Substitutions in a nanobody modeled against a Capnocytophaga RelE/ParE family toxin

The surface covered by the starting nanobody was a largely helical face of a type II toxin-antitoxin system RelE/ParE family toxin from Capnocytophaga, where aromatic and aliphatic side chains lay among acidic ones. All structures and binding outcomes described here were computed by a structure prediction model, and none was measured experimentally.

Target sequence: MRVNWVIEAKKKYYETLDYWDRHNGSFDYSFKIIQAVETLEDELVEAPYFLATYSEQMDLYRKYFLNKRFIIYYKVYEELGVIEIRDFRSCYQEPLF

Starting nanobody (VHH) sequence: QVQLVETGGGLVQPGGSLRLSCTASGFNKEIRYMTWYRQAPGKQRELVAVIIRLGDYTNYTDSVRGRFTISRDNTKNMVYLQMNSLKPEDTAVYYCNVNTEISWGQGTQVTVSS

Co-folded model of the target and the binder:
């Protein structure tokens, strides 16, 4: 399994890093987010469905990470061996589900 | 096993420049981000710079922002740190790293002194 990010999800991820960099005046927290995302990507590769919430209506999986402060939404294409990250949100944003 | 080799350090006068290189090998997965750290004598290792993938995002600790540039060769598992306008407080052993690996190389000594 490998992880791919759609362009829009990457943009939201990097905008979140930029936001916290400016908000905090340092990049310490952004680096924690980077490390947490890398750990999450490893977890998805190993077990894409483990502890995930699924929406049949949207055909999407959802996982929270970094003390429930952030959310990813993703699809699993088992035939292709691909996990496609479709959205990245913070806990301050309205969730898709 | 991941192996990290840092090169390019040396002795330079204040205001000078150095370019550090890091070769990373022995991976069994995708490199998602690379970092530079430094450790001055008697201090803890501190994060200096980060690059995600091939440059999608870069960032720096405040003390080096505008003076240091992290970059990566898209055809090689190499990361670079261009250090300009060097100051005595930049004196340290510099280490690179990949992803969340806990293995470290020997580092490369940078000494900024008149």
């Amino acid at each position: 399994m490998r992880v791919n990010w759609v362009i829009e999800a990457k943009k939201k991820y990097y905008e979140t890093l930029d936001y916290w960099d400016r908000h905090n005046g340092s990049f310490d927290y952004s680096f924690k987010i980077i490390q947490a995302v890398e750990t999450l990507e490893d977890e998805l590769v190993e077990a894409p469905y483990f502890l995930a919430t699924y929406s049949e209506q949207m055909d999407l999986y959802r996982k929270y990470f970094l003390n429930k402060r952030f959310i990813i939404y993703y699809k699993v294409y088992e035939e292709l061996g691909v996990i496609e990250i479709r959205d990245f949100r913070s806990c301050y944003q309205e969730p898709l589900f | 096993q991941v192996q990290l080799v840092e090169t390019g350090g040396g002795l330079v006068q204040p205001g000078g420049s150095l370019r550090l290189s890091c070769t990373a090998s022995g991976f069994n997965k995708e490199i998602r981000y690379m970092t530079w750290y430094r450790q001055a004598p008697g201090k803890q290792r501190e994060l200096v710079a980060v690059i995600i993938r091939l440059g999608d995002y870069t960032n720096y600790t405040d003390s080096v922002r505008g003076r240091f540039t992290i970059s990566r060769d898209n055809t090689k598992n190499m990361v670079y740190l261009q250090m300009n306008s060097l100051k005595p407080e930049d004196t340290a052993v510099y280490y690179c790293n990949v992803n969340t690996e806990i293995s470290w190389g020997q580092g490369t000594q940078v000494t900024v002194s008149s």

Residues were numbered sequentially along each chain, not by an antibody scheme. Every trial altered the nanobody, beginning from the best design so far, called the incumbent.

Benchmarked against the starting design, the Y33V/Y57N variant of trial 1 ranked far lower for predicted binding. Y33 in CDR1 had rested against target F31, I34 and E38, while Y57 in CDR2 had covered target Y14, L17 and I34 and hydrogen-bonded to D21. With both rings exchanged for smaller side chains, the nanobody could not be placed reliably, and the starting design was kept.

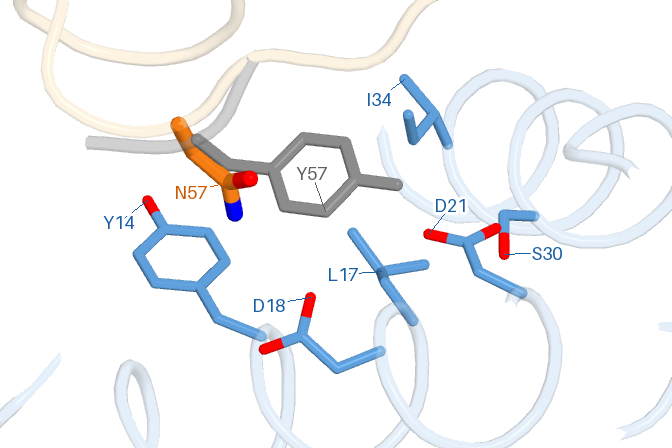
Y57N, overlaid on the earlier pose, with the old side chain gray, the new one orange and target residues including Y14, L17 and D21 blue. Each close-up shows one of several predicted models, with close polar atoms joined by dashes; the description keeps to bonds found in a majority of the models.

Once N99G/T100S was made in trial 2, the predicted interaction was strengthened. Both CDR3 residues had leaned on target E38. G99 now only grazed it, while S100 kept the hydrogen bond to E38 and added one involving the backbone. Binder Y33 also reached target Q35, although binder R32 lost its salt bridge to E38. A smaller, more flexible loop may have settled better around that carboxylate. Both substitutions were carried forward.

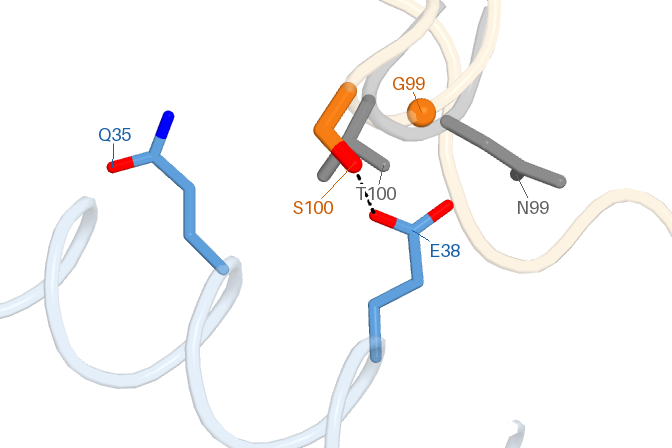
N99G and T100S beside target Q35 and E38.

When Y33I/D56L/Y57S was modeled in trial 3, the complex was greatly destabilized. Besides removing both tyrosine rings, it replaced D56 in CDR2, which had formed a salt bridge with target K10 and a hydrogen bond with Y14. A leucine side chain can form neither. No dependable pose emerged, so the losses could not be apportioned.

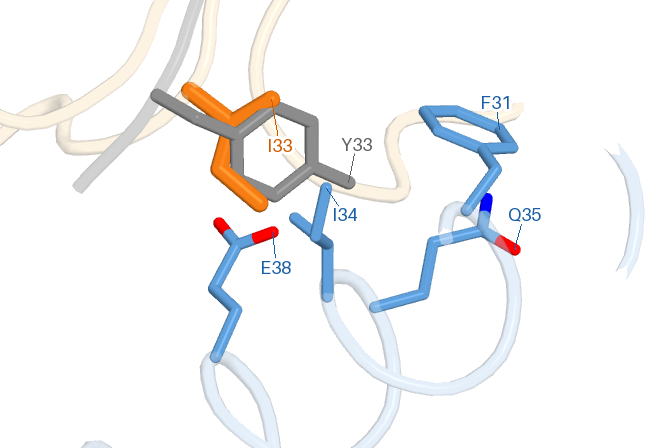
Y33I with target F31, I34, Q35 and E38.

Introducing Y33R/D56V in trial 4 gave much looser predicted binding. R33 formed a salt bridge with target E38 and still touched F31, but left I34 and Q35. V56 stayed against target Y14 without the aspartate's polar bonds, and binder K29 lost its salt bridges to target E38 and D42. The new charge pair apparently could not make up for these losses.

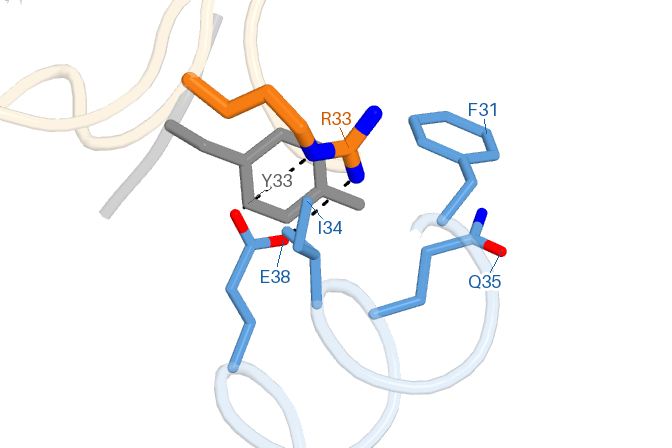
Y33R facing target F31, I34, Q35 and E38.

For the bound nanobody, G55I/S100T in trial 5 was predicted to be an affinity-enhancing change. G55 in CDR2 had made no lasting contact, whereas I55 nestled against target K10, Y13 and Y14, and neighboring L54 now met target W5, K10 and Y13. This added nonpolar contact probably outweighed the costs: binder I52 left target Y13 and Y14, binder R53 lost its salt bridge to target E41, and T100 kept only the backbone hydrogen bond to target E38. The variant became the incumbent.

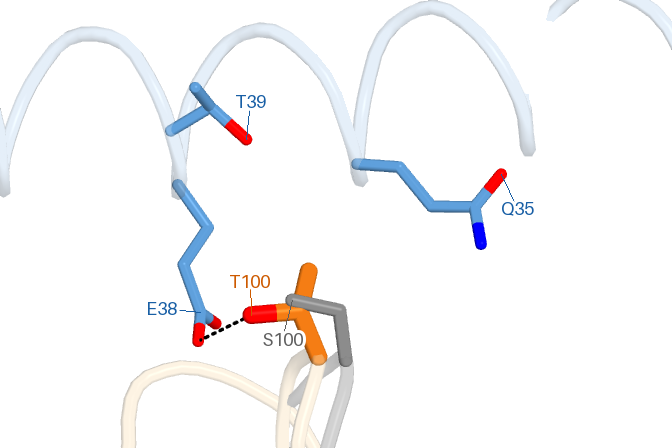
S100T near target Q35, E38 and T39.

Compared with this incumbent, T35F/L54Y/Y57S in trial 6 ranked far lower for predicted binding. The pose shifted. F35 in CDR1 reached target F27 as well as F31, Y54 moved off target W5 and Y13 toward K11 and Y14, and S57 traded the tyrosine's contacts for hydrogen bonds to target D18 and R22. Binder K29 lost its salt bridges, suggesting that the new contacts came at the expense of the overall fit.

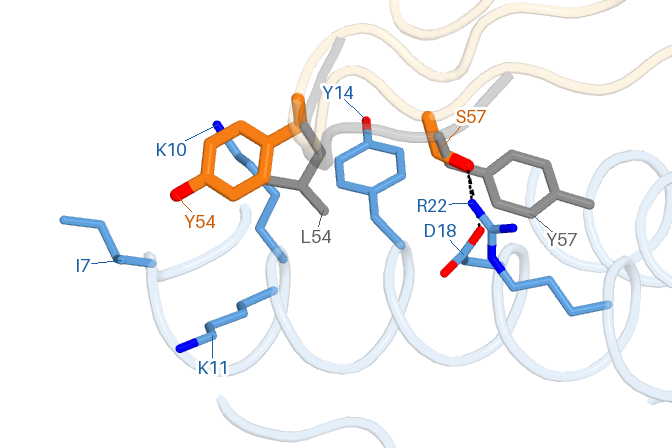
Y57S and L54Y near target K10, Y14, D18 and R22, with the old binder overlaid on the new pose.

With D56L/Y57V/N59I in place in trial 7, the modeled interaction was severely undermined. D56 by then only brushed target Y14, so little direct contact was lost there. V57, however, retained only target Y14, and I59 stayed on target F27. Neither of these aliphatic CDR2 side chains could replace the hydrogen bonds that Y57 and N59 had given target D21.

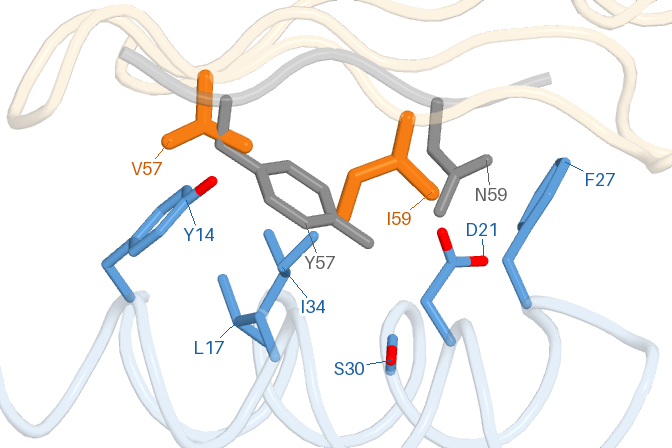
Y57V and N59I with target Y14, L17, D21 and F27.

Modeling Y33M/Y57M in trial 8 left the complex strongly destabilized. M33 touched only target E38, and M57 kept target Y14 and L17 but lost I34 and the bond to D21. Methionine is long and nonpolar but has no ring or hydroxyl, so hydrophobicity alone seemed insufficient for this pair of positions.

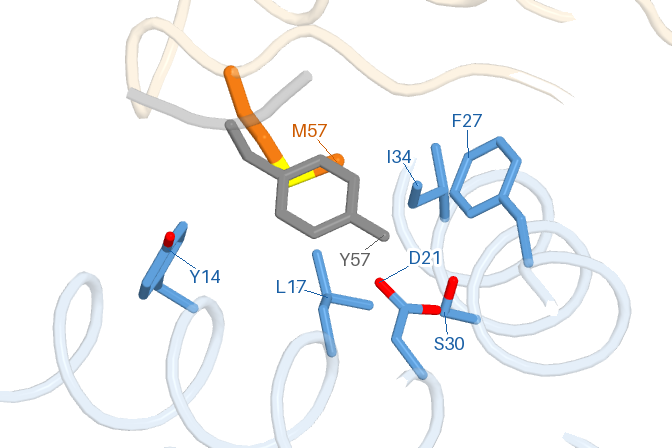
Y57M among target Y14, L17, D21 and I34.

Bringing in L54A/Y57L in trial 9 led to much looser computed binding. A54 kept target W5 and made a backbone hydrogen bond to K10, but no longer reached Y13. L57 held only target Y14. Binder V50 also parted from target F27 and I34, which suggested a loosening beyond the substituted sites.

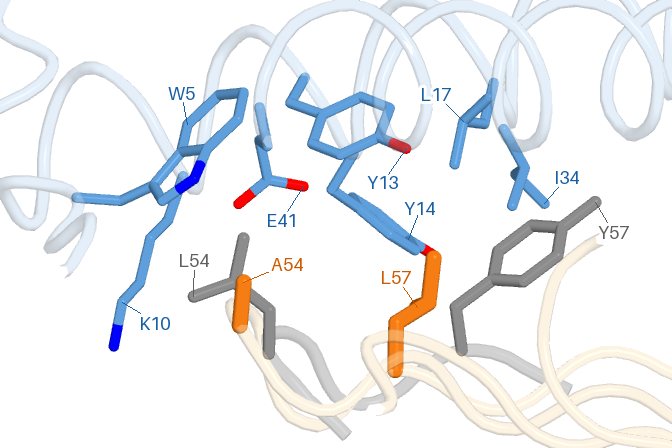
L54A and Y57L with target W5, K10, Y13, Y14 and L17.

In trial 10, R32N/Y57K was an affinity-reducing change in the prediction. R32 in CDR1 had formed salt bridges with target E41 and D42, whereas neutral N32 only hydrogen-bonded to E41. K57 lay along target Y14 and L17 and paired with D18 and D21, though it lost I34. Lysine's nonpolar stem and charged tip may have partly imitated tyrosine, since the decline was milder than in the earlier Y57 trials.

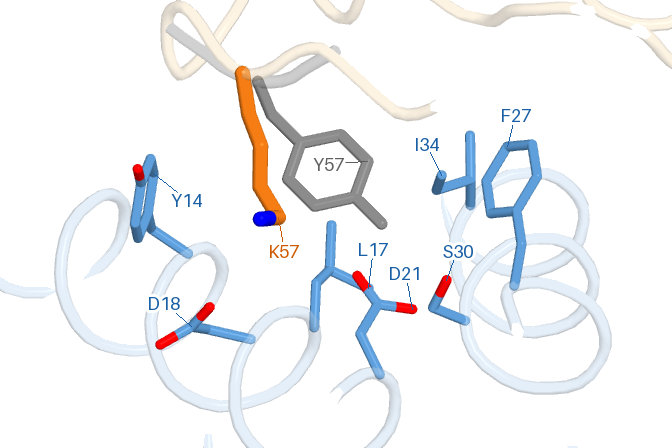
Y57K beside target Y14, L17, D18 and D21.

Set against the incumbent, the R32H/Y33K variant of trial 11 ranked far lower for predicted binding. The shorter, mostly neutral H32 made no persistent contact, forfeiting the salt bridges to target E41 and D42. K33 paired with target E38 but gave up F31 and Q35. As in trial 4, a positive charge at position 33 did not rescue the combination.

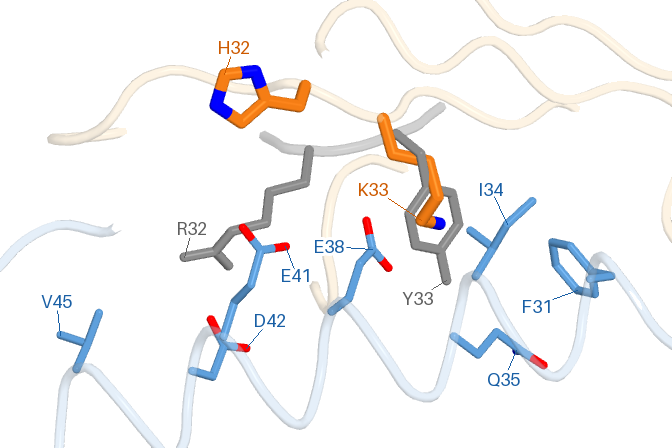
R32H and Y33K with target F31, E38, E41 and D42.

After I52L/I55K was made in trial 12, the predicted interaction was badly weakened. The nanobody adopted a different pose, in which CDR2 position 52 met target F27 instead of I34 and K55 kept none of the isoleucine's contacts with target K10, Y13 and Y14. A positive charge near target K10 may have been unfavorable, but the altered shape at position 52 could also have contributed.

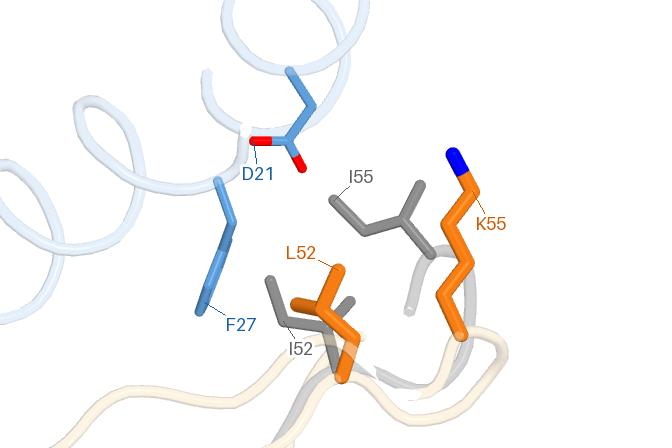
I52L and I55K with target D21 and F27, the old binder overlaid on the new pose.

When R32Y/L54K/I55L was modeled in trial 13, the complex was sharply destabilized. The substitutions removed the charge facing target E41 and D42, put a lysine where leucine had touched target W5, K10 and Y13, and changed the branching at position 55. The variant's placement was too uncertain for new contacts to be read.

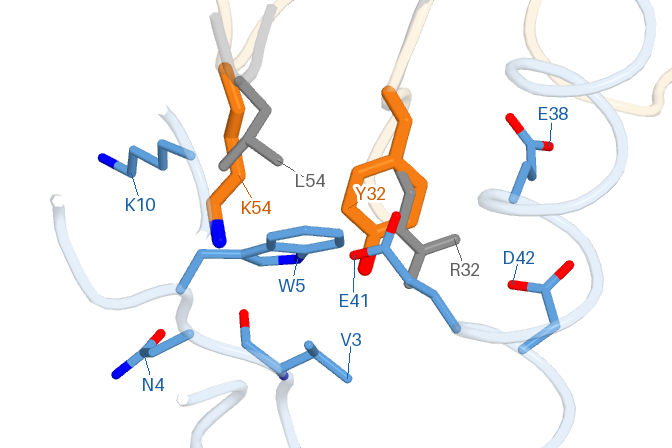
R32Y and L54K, overlaid on the earlier pose, near target W5, K10, E41 and D42.

Introducing Y33D/Y57A in trial 14 produced far looser predicted binding. D33 still touched target I34 and made a backbone hydrogen bond to E38, but brought its negative charge close to that glutamate, a likely source of repulsion. The small A57 kept none of the tyrosine's contacts.

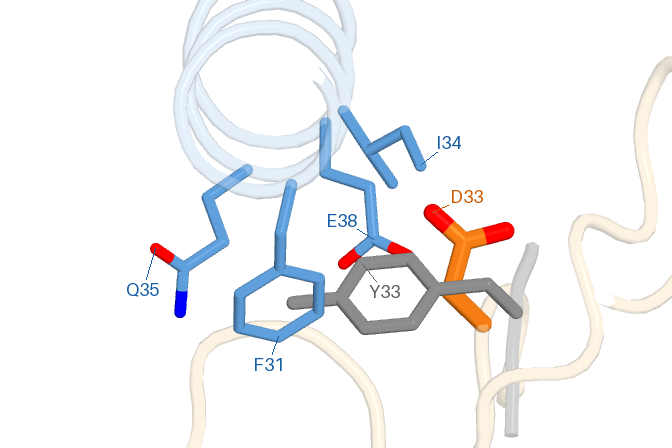
Y33D next to target F31, I34, Q35 and E38.

For the nanobody in the complex, Y33L/I55T in trial 15 was predicted to reduce affinity. L33 retained target I34 and E38 but not F31 or Q35, and the smaller, more polar T55 retained only target Y14. Each replacement covered just part of its predecessor's surface, which plausibly explained the decline.

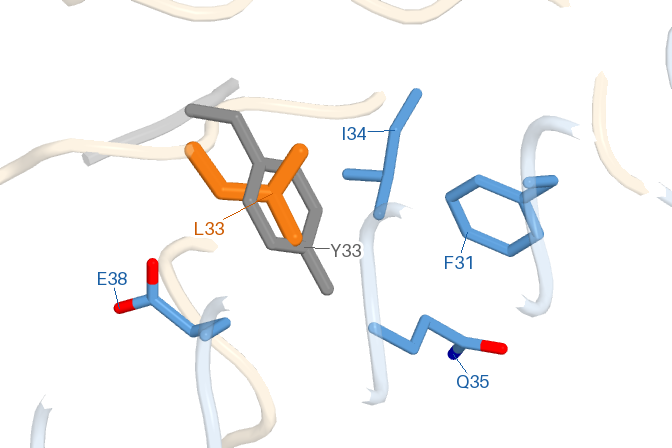
Y33L alongside target F31, I34, Q35 and E38.

Benchmarked against the incumbent, still the design from trial 5, L54V/T100S/E101N in trial 16 ranked higher for predicted binding. V54 stayed on target W5 and Y13 while releasing K10, and S100 regained a hydrogen bond to target E38 alongside the backbone one. CDR3 position 101 had no stable contact before or after, although removing a negative charge might suit this acidic surface. No single substitution could be credited, and all three were carried forward.

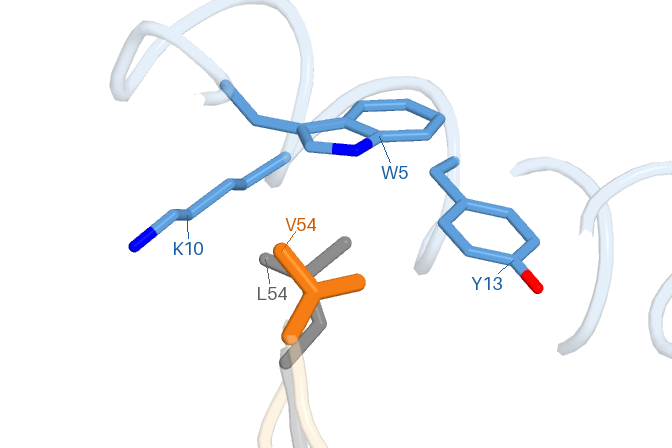
L54V with target W5, K10 and Y13.

Once I52N/Y57L was made in trial 17, the computed interaction was heavily undermined. Position 52 exchanged nonpolar contact with target I34 for a hydrogen bond to D21, and L57 left the tyrosine's site and merely skimmed target S26. The pose shifted, and the salt bridges from binder K29 to target E38 and from binder R32 to target D42 were lost, suggesting that CDR2 had helped keep CDR1 aligned.

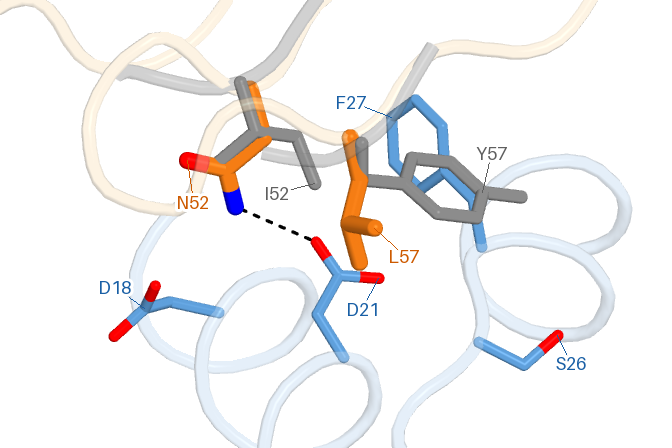
I52N and Y57L near target D21, S26 and F27, with the old binder overlaid on the new pose.

Modeling R32L/I55L/G99V in trial 18 gave a greatly destabilized complex. L32 could not supply arginine's salt bridges to target E41 and D42, L55 reshaped the side chain that had met target K10, Y13 and Y14, and V99 added bulk near target E38. No trustworthy pose was obtained, so the contacts could not show which mattered most.

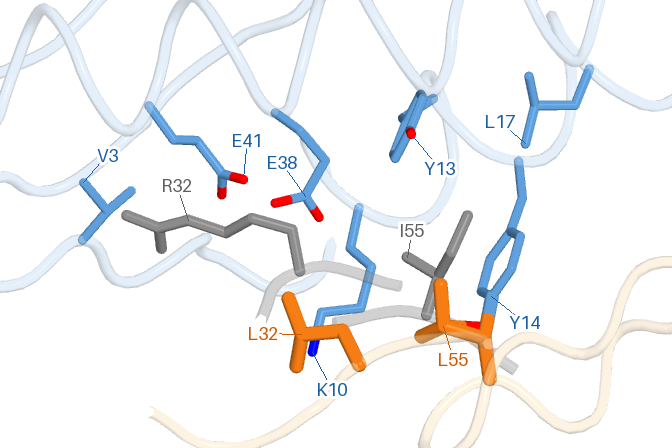
R32L and I55L with target K10, Y13, Y14, E38 and E41.

The best design overall was that of trial 16, which differed from the start by L54V/G55I/N99G/T100S/E101N. It ranked far above the starting nanobody for predicted binding, and its interface was modeled with confidence.

Final sequence: QVQLVETGGGLVQPGGSLRLSCTASGFNKEIRYMTWYRQAPGKQRELVAVIIRVIDYTNYTDSVRGRFTISRDNTKNMVYLQMNSLKPEDTAVYYCNVGSNISWGQGTQVTVSS

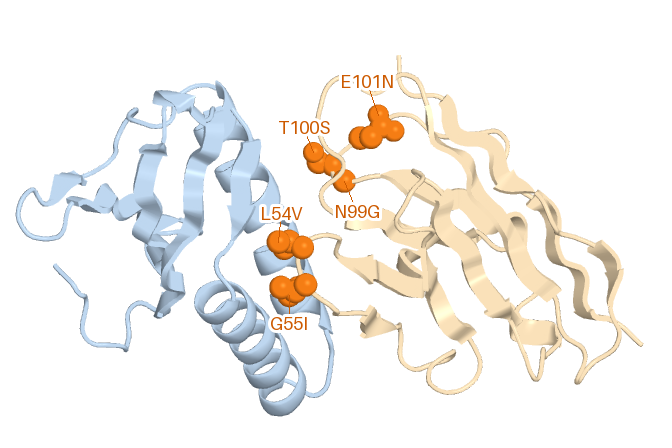
The whole final complex, with the target pale blue, the binder pale orange and side chains that differ from the start as orange spheres.

The predictions favored a binder that covered the target's nonpolar surface while giving its carboxylates partners. That meant tyrosine at binder position 33, spanning target F31, I34, Q35 and E38, and tyrosine at 57, covering target Y14, L17 and I34 and joining binder N59 in bonding to target D21. It also meant long, positive side chains at 29 and 32, facing target E38, E41 and D42, and aliphatic ones at 47, 50 and 52, over target F27, F31 and I34. The gains came with isoleucine at 55 and valine at 54, on the patch formed by target W5, K10, Y13 and Y14, and with a CDR3 carrying glycine at 99, a small hydroxyl side chain at 100 and a neutral residue at 101.

The predictions disfavored every variant that replaced binder R32, Y33, I52 or Y57, even when new salt bridges or hydrogen bonds appeared. They also argued against an acidic residue beside target E38, lysine at 54 or 55, and leucine or threonine in place of I55. Because substitutions were always made in groups, these preferences remained inferences from combinations.